A binder for this site has to solve several chemical problems at once. The target offers an oily patch that rewards close packing, but around it lie charged side chains of both signs and stretches of strand and loop backbone whose polar groups can form hydrogen bonds. A surface that is all grease would ignore the charges and the backbone, and one that is all polar would waste the patch. The task is to put each kind of side chain where its neighbours suit it.

The target is a Nudix hydrolase domain-containing protein from Cyanobacteriota, and the sequence here may be one domain of it. The binder is a minibinder of 75 residues. Both the structures and the outcomes below come from computation, not measurement, and real binding may differ.

Target sequence: MPRLFDNEAEIKNYLIQAASEPANLKVTADGKRLNYRNLGIKIGVTCYVLAQGRVLILERSPLVNFGGCWGTVSGYIDDLEIIQNSSQICRDHLIQEFQEEIGWTISDSMMLKYCGTHALIQSQLKIHFEIFCLLIDEPPAITLNQEHKRCSWVDLETINELRPILITHFLEGLEKVSKEP

Starting binder sequence: LEERYFLVASPDGPEPQEILQDEFVAQGIDALRRHYAKLLRMDPGDEYVIAQKESIERNLRDYEEYKARRARERQ

A model of the two together, with the target as the first chain:
């Protein structure tokens, strides 16, 4: 079974347990965060942003995991306040990533849709993804932070041609999104 | 074959620039290879970096197989 977690409650329990160990914590300017360096399973959220038949791709900086690959608005769930206090940890963390990574404030009127899960299980690397989609007609201007170097809107019909520079399992996640009318 | 362009924007750079598909992919592959070669020269035993590189190399290998298949089908 390629599935690592069955629901958000299991994800939350894993994260709370991981955060109870001081060795797994890291102090940043914004507070304490979960440090995934030594955790057996990394837990992330990702969102495919779709507009006018195109998908947004972001070039990951050398400062982050999978640096140099092109990916989505995404991140590991590491904010202790969200882990401990949110009833929708995956959605709330993704909203935080949108603000931080591309400067967008997600409102209730935006169509942020859950599209399922995917797991990367390879050697010493286990990553669980919660996959979301945002369909938007007129995307706001993008303001990248230092986690991404560049961005591009790519036609859905040509995205496969970028396979070698896309983050692993980008196309598998996109396939789940395209099955949701 | 049609040549395709991609519009690529930087946060502090000029207006979005058009890049041909072959250039865009080649630049990306070069950047990935240099980055992970540098990381592994600095710490050859970093298991997390090794796992990331293995994942990326599989993706590159799949692309090379895809290209080879397309080339045969054009004959």
């Amino acid at each position: 079974m390629p599935r690592l977690f069955d629901n958000e409650a299991e994800i939350k329990n894993y994260l709370i347990q991981a955060a109870s160990e001081p060795a797994n914590l890291k102090v940043t300017a914004d507070g304490k965060r979960l440090n995934y360096r030594n955790l057996g399973i990394k837990i992330g959220v990702t969102c495919y942003v779709l507009a006018q038949g195109r998908v947004l791709i972001l070039e990951r900086s050398p400062l982050v995991n999978f640096g140099g690959c092109w990916g989505t608005v995404s991140g590991y769930i590491d904010d202790l306040e969200i882990i401990q206090n949110s009833s929708q940890i995956c959605r709330d963390h993704l909203i935080q990533e949108f603000q931080e990574e591309i400067g967008w404030t997600i409102s209730d009127s935006m169509m942020l849709k859950y599209c399922g899960t995917h797991a990367l299980i390879q050697s010493q690397l286990k990553i669980h993804f919660e996959i979301f989609c945002l369909l938007i007609d007129e995307p706001p201007a993008i303001t990248l932070n230092q986690e991404h170097k560049r961005c591009s809107w790519v036609d859905l019909e040509t995205i496969n041609e970028l396979r070698p520079i896309l983050i692993t399992h980008f196309l598998e996640g996109l396939e789940k999104v395209s099955k949701e009318p | 074959l049609e040549e395709r362009y991609f519009l690529v924007a930087s946060p502090d750079g000029p207006e979005p620039q058009e890049i041909l598909q072959d250039e865009f992919v080649a630049q990306g592959i070069d950047a990935l290879r240099r980055h992970y070669a540098k990381l592994l020269r600095m710490d050859p035993g970093d298991e997390y970096v090794i796992a990331q590189k293995e994942s990326i190399e599989r993706n590159l290998r799949d692309y090379e197989e895809y290209k080879a298949r397309r080339a045969r089908e054009r004959q």

In the starting design, the binder's first strand runs beside a target strand, where Ala9 pairs backbone to backbone with the target's Cys151. Helix 1 sets Phe24 against the target's Trp70, Leu162 and Ile165. Helix 2 brings Tyr48 and Gln52 to the target's Asn65, and near its end Arg70 forms a salt bridge with the target's Glu161. This design is the first parent. Each new design changes the current parent, and replaces it only if it is predicted to bind better.

The first design makes two replacements in the middle of helix 2: glutamate in place of Gln52 and alanine in place of Ser55. Predicted affinity is higher, and this design becomes the parent. Gln52 hydrogen-bonds to the target's Asn65 and to the backbone of its Phe66, while packing against both. Glu52 keeps the packing and the bond to the Phe66 backbone but loses the one to Asn65. Ser55 both packs on and hydrogen-bonds to the target's Thr168, and Ala55 only packs. The listed contacts therefore do not explain the gain, nor can it be assigned to either replacement alone.

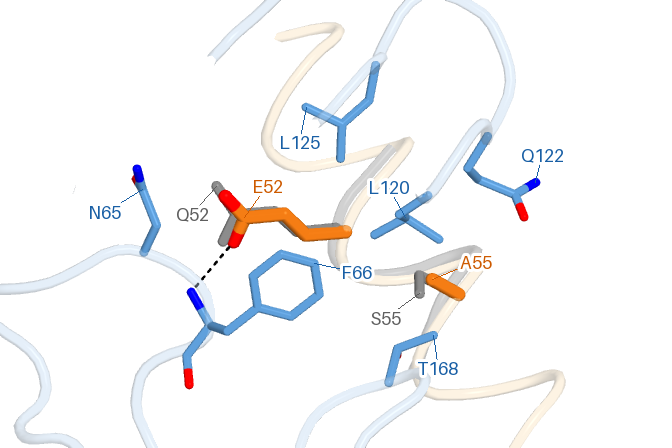
Glutamate in place of Gln52 and alanine in place of Ser55, with the old side chains in gray, the new ones in orange and target residues including Asn65, Phe66 and Thr168 in blue. The close-ups each come from a single predicted structure, whose polar contacts are dashed; only those that persist from model to model count as bonds in the text.

Next comes glutamine in place of Met42, in the loop between the two helices. The model sees essentially no change in affinity, so the parent stays. Neither side chain has a lasting contact with the target, which may be why exchanging an oily one for a polar one matters so little here.

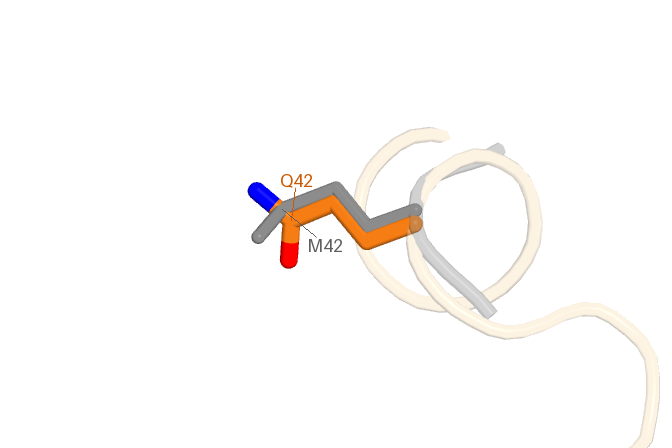
Glutamine in place of Met42, with no target residue close enough to be drawn.

Another loop, the one after the first strand, receives lysine in place of Gly13. This design is more likely to bind, by the model, and is carried forward as the parent. The replacement adds a long, positively charged side chain where there was none, yet neither residue holds a steady contact with the target. The contacts leave the improvement unexplained.

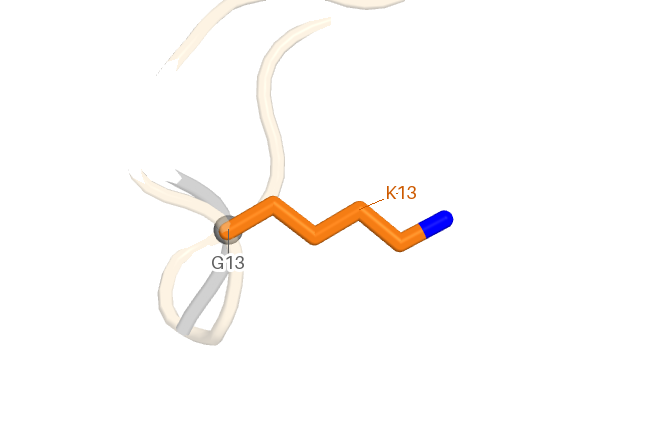
Lysine in place of Gly13, with no target residue close enough to be drawn.

On the first strand, phenylalanine goes in place of Leu7. Predicted affinity stays about level, and the parent is kept. Residue 7 meets the target through its own backbone, which hydrogen-bonds to the target's Ser152 both before and after. Since that bond does not depend on the side chain, a larger oily group probably has little to add or spoil.

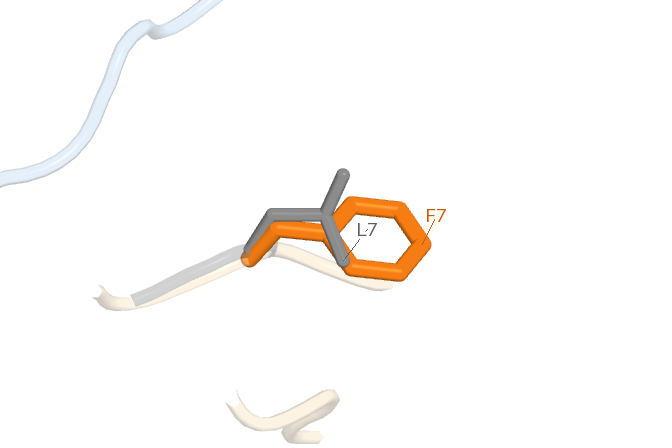
Phenylalanine in place of Leu7, with no target residue close enough to be drawn.

The following design returns to helix 2 with arginine in place of Ala55 and leucine in place of Asn59. It is predicted to destabilize the complex badly, and the parent stays. In the parent, Ala55 packs on the target's Thr168, and Asn59 makes only slight contact with the target's Arg163, Pro164 and Leu166. With both replacements, the model can no longer place these side chains with confidence. Arginine is far bulkier than alanine and may not fit where the small residue packed, but the two changes came together, so the blame cannot be divided.

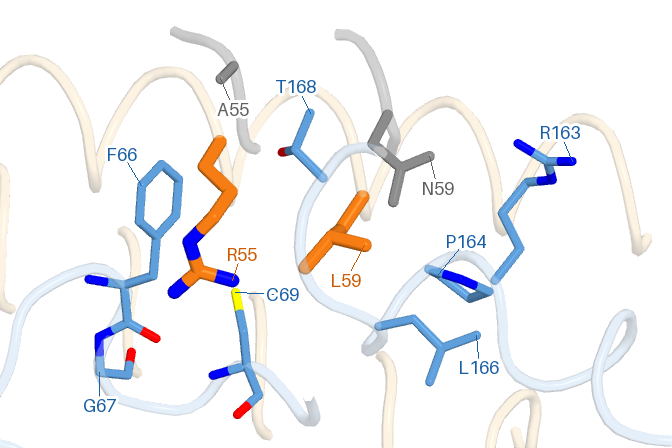
Arginine in place of Ala55 and leucine in place of Asn59, laid onto the earlier design's pose near the target's Phe66, Pro164, Leu166 and Thr168.

Now tryptophan takes the place of Gln21 on helix 1, and isoleucine the place of Asn59 on helix 2. The design comes out behind in the prediction, and the parent stands. Locally, both residues seem to gain: Gln21 packs only on the target's Glu161, whereas Trp21 also reaches its Thr158 and Leu162, and Ile59 packs on its Pro164. Elsewhere, Ile29 loses its packing on Pro164, His35 its packing on the target's Pro62, and Tyr36 its hydrogen bond to the backbone of Phe66. Perhaps the bulkier side chains disturb neighbouring contacts, though nothing here separates one replacement from the other.

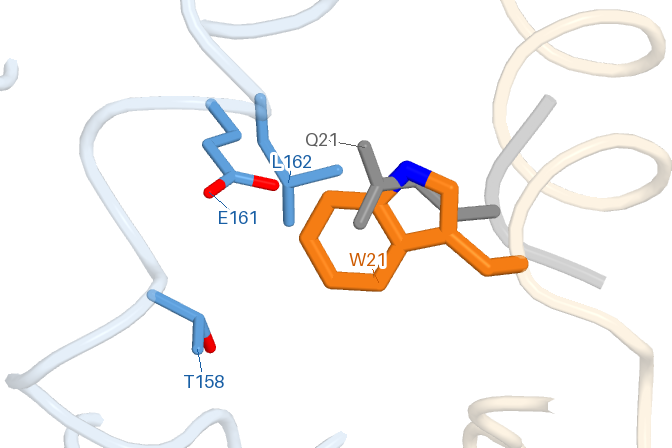
Tryptophan in place of Gln21, beside the target's Thr158, Glu161 and Leu162.

Near the end of helix 1, glutamate is put in place of Leu40. Predicted affinity rises, and the design becomes the new parent. Neither side chain touches the target steadily. Other contacts shift: Val25 now packs on the target's Pro164, Ile29 on its Ile165, and Gln27 hydrogen-bonds to its Arg150, while Tyr36, Glu54 and Ile56 each lose a contact. One possible reason is that a charged side chain suits a position away from the target better than an oily one with nothing there to pack against.

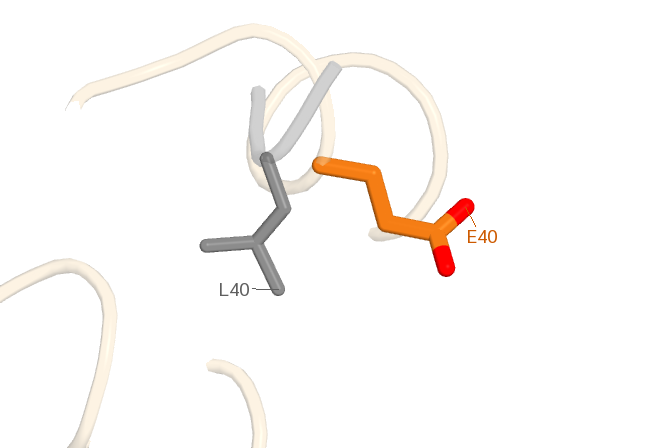
Glutamate in place of Leu40, with no target residue close enough to be drawn.

Position 52 is revisited with methionine in place of Glu52. The prediction barely moves, and the parent remains. Glu52 packs on the target's Asn65 and Phe66 and hydrogen-bonds to the Phe66 backbone; Met52 only packs on Phe66. Tyr48 also loses its hydrogen bond to the target's Tyr76 and its packing on Leu125. An oily side chain against an aromatic ring may make up for some of the lost polar contact.

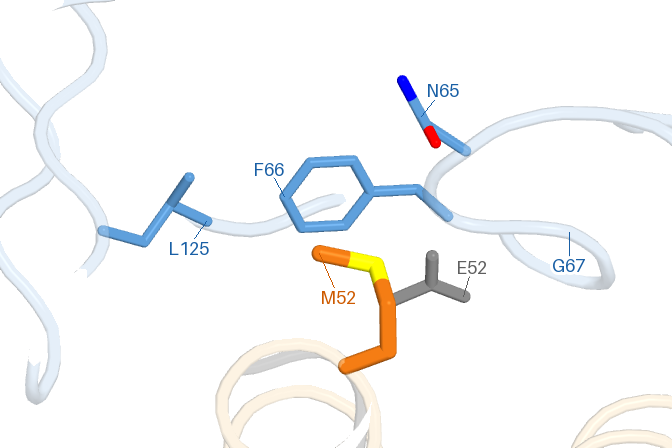
Methionine in place of Glu52, near the target's Asn65, Phe66 and Leu125.

Two replacements follow on separate elements: glutamine in place of Ala9 on the strand and valine in place of Ile29 on helix 1. Overall, predicted affinity is about the same, and the parent is kept. Gln9 preserves the backbone pairing with the target's Cys151, packs on that residue and adds a side-chain hydrogen bond to the backbone of Ile142. Val29, one carbon shorter, has only marginal contact with Pro164 and Ile165, where Ile29 packs firmly. A gain at one position may be offsetting a loss at the other, but the pair does not show this directly.

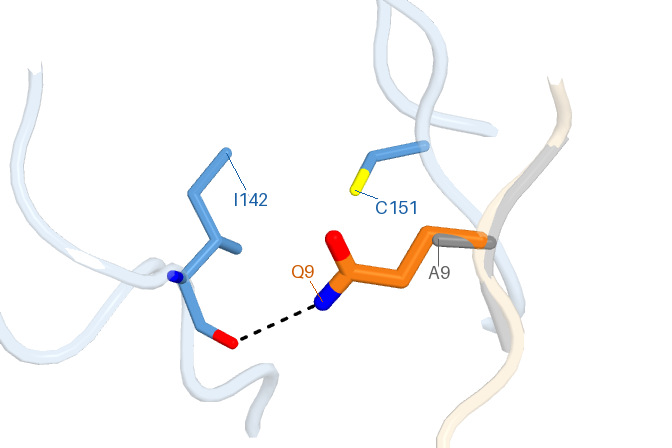
Glutamine in place of Ala9, beside the target's Ile142 and Cys151.

Early in helix 2, isoleucine is tried in place of Ala51. By the model it binds about as well as the parent, which stays. Ala51 packs on the target's Leu125, and its backbone hydrogen-bonds to Gln122. Ile51 spreads over Phe66, Gln122, Leu125 and Ile127, but that backbone bond is gone, as is the salt bridge between the binder's Glu47 and the target's Lys42. The extra oily packing is probably paid for by these polar losses.

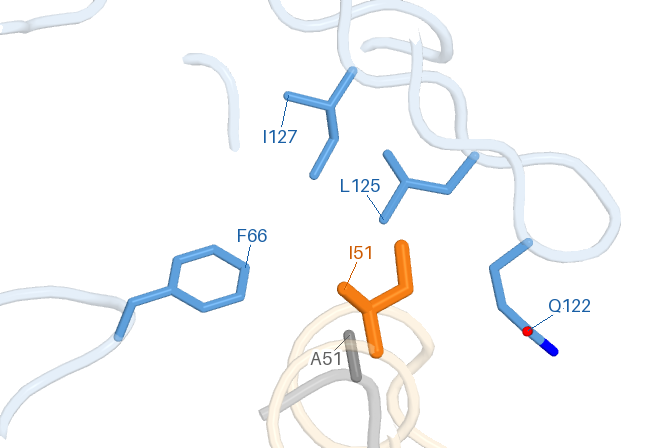
Isoleucine in place of Ala51, among the target's Phe66, Gln122, Leu125 and Ile127.

Serine in place of Ala9 brings the strand back into play. Again there is no real difference in predicted affinity, and the parent does not change. The backbone pairing with the target's Cys151 is the contact at this position before and after, and serine's small hydroxyl finds no listed partner.

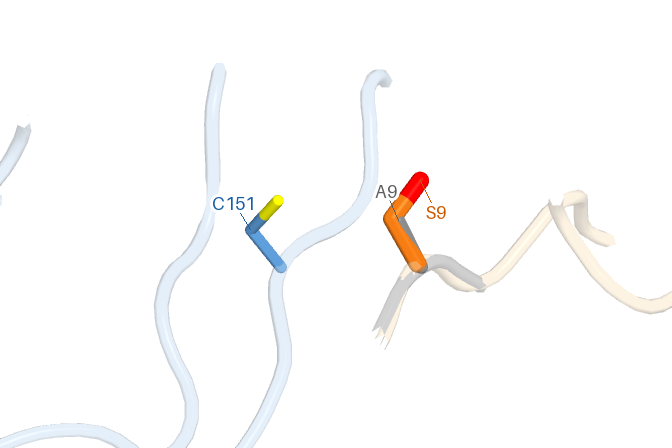
Serine in place of Ala9, beside the target's Cys151.

One step before Ala51, leucine goes in place of Ile50. The outcome is level with the parent, which is retained. Both side chains only graze the target's Ser123. They are also alike in size and oiliness, so a neutral result is unsurprising.

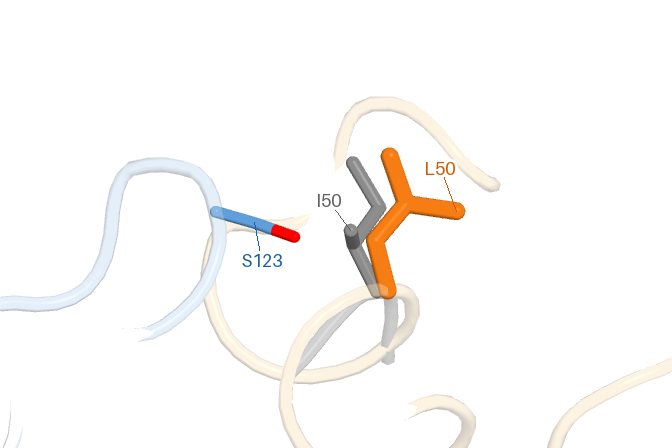
Leucine in place of Ile50, near the target's Ser123.

A further design pairs isoleucine in place of Ala9 with glutamate in place of Tyr63, late in helix 2. Predicted affinity holds steady, and the parent stays. Ile9 keeps the backbone pairing and also packs on the target's Cys151. Tyr63 packs on the target's Pro164, a contact that Glu63 almost gives up. The added packing may balance the lost aromatic contact, though the two effects are not isolated.

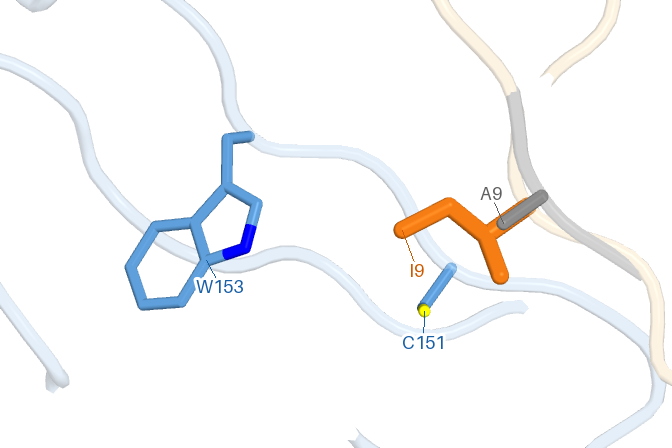
Isoleucine in place of Ala9, near the target's Cys151 and Trp153.

Leucine in place of Ala51 tests another large oily residue at that position. The model rates it on a par with the parent, which is kept. Leu51 packs on the target's Phe66, Gln122 and Leu125, but the backbone bond to Gln122 and the Glu47 salt bridge with Lys42 disappear, as they do with isoleucine. The same trade of polar contacts for oily ones probably applies.

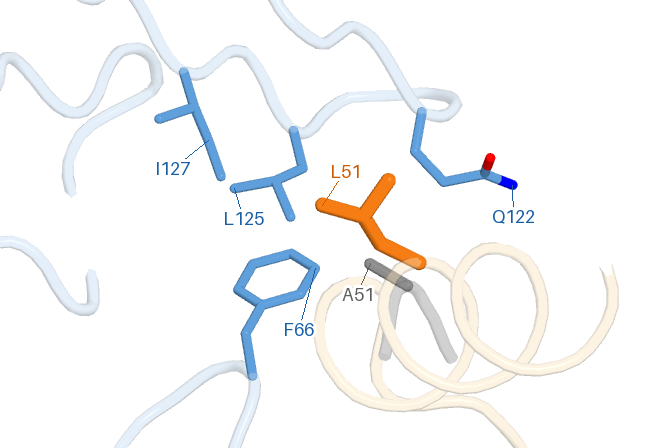
Leucine in place of Ala51, among the target's Phe66, Gln122, Leu125 and Ile127.

On helix 1, asparagine takes the place of His35. Predicted affinity neither rises nor falls noticeably, so the parent remains. His35 packs on the target's Pro62 and Gly67 and hydrogen-bonds to the Gly67 backbone. The smaller Asn35 loses Pro62 but keeps both contacts with Gly67, which may be enough to hold the prediction level.

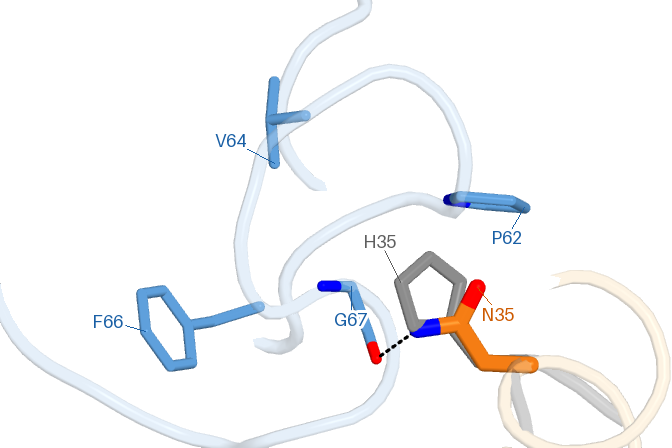
Asparagine in place of His35, near the target's Pro62, Phe66 and Gly67.

Helix 1 is changed twice in the next design, with lysine in place of Gln21 and glutamate in place of Phe24. Predicted affinity falls sharply, and the parent stays. Lys21 forms a salt bridge with the target's Glu161, and Glu24 forms one with its Arg150. But Phe24 had packed against Ile57, Trp70, Leu162 and Ile165, and all of that packing is lost. Putting a charge where an aromatic ring met an oily patch is the likelier cause, although the design does not test either replacement alone.

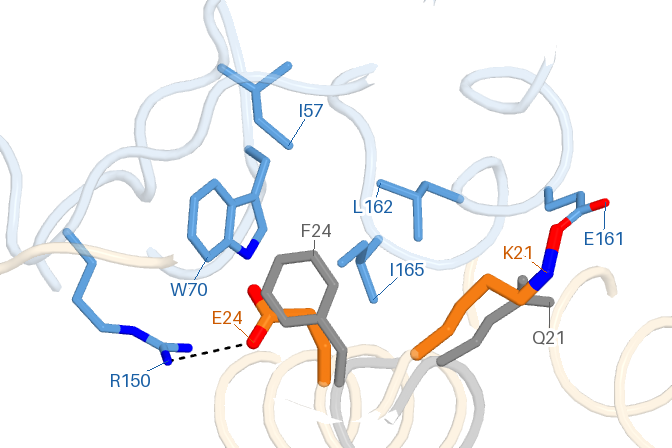
Lysine in place of Gln21 and glutamate in place of Phe24, near the target's Trp70, Arg150, Glu161 and Leu162.

Valine in place of Pro11, just after the strand, is combined with tyrosine in place of Arg58 on helix 2. The prediction is again about even, and the parent is not replaced. Val11 packs on the target's Leu144 just as Pro11 does. Arg58 and Tyr58 alike make only slight contact with the target, so little seems to be at stake at either position.

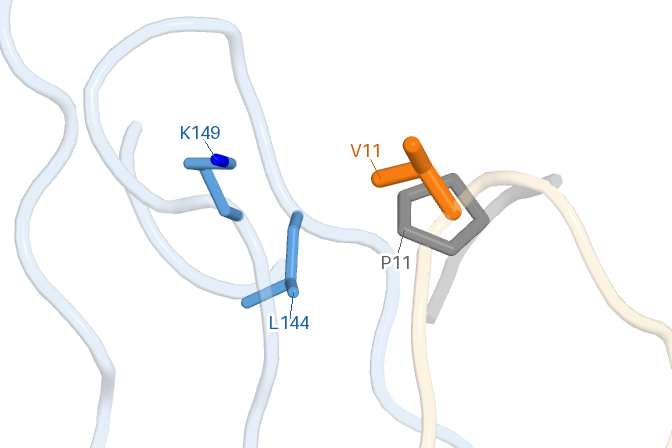
Valine in place of Pro11, near the target's Leu144 and Lys149.

The overall best is therefore the design that introduced Glu40, which also carries Glu52, Ala55 and Lys13. It is predicted to bind far better than the starting design, and the model is confident of its interface.

Final binder sequence: LEERYFLVASPDKPEPQEILQDEFVAQGIDALRRHYAKLERMDPGDEYVIAEKEAIERNLRDYEEYKARRARERQ

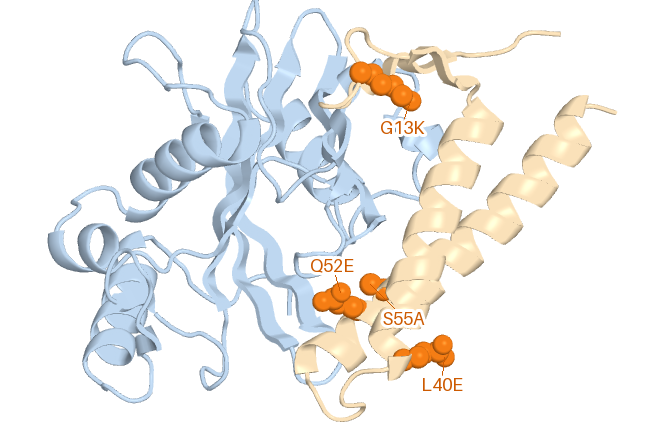
The whole final complex, with the target in pale blue, the binder in pale orange and the side chains that differ from the start as orange spheres.

What does this target want from a binder? The predictions favor a large aromatic residue at position 24, filling the oily patch of Ile57, Trp70, Leu162 and Ile165; a charge there is best avoided, though the evidence comes from a paired change. Along the first strand, the backbone contacts with Cys151 and Ser152 appear to matter more than the side chains: position 9 accepts small, polar or oily residues, and position 7 accepts leucine or phenylalanine.

On helix 2, a small residue at 55 looks safest, and arginine there is a risk. Asparagine at 59 is worth keeping, since leucine and isoleucine both appeared in weaker designs, though never alone. Position 52 can meet Phe66 with either glutamate or methionine. At 51, larger oily residues add packing but bring no predicted gain over alanine. On helix 1, glutamine at 21 is a sensible default beside Glu161, because tryptophan and lysine came only in designs that fell behind, again with partners.

Finally, residues that do not touch the target still count. Lysine at 13 and glutamate at 40 were each predicted to help on their own, even though no direct contact explains why. Many contacts gained in a model, by contrast, brought no predicted benefit, so a new contact is best weighed against those it displaces.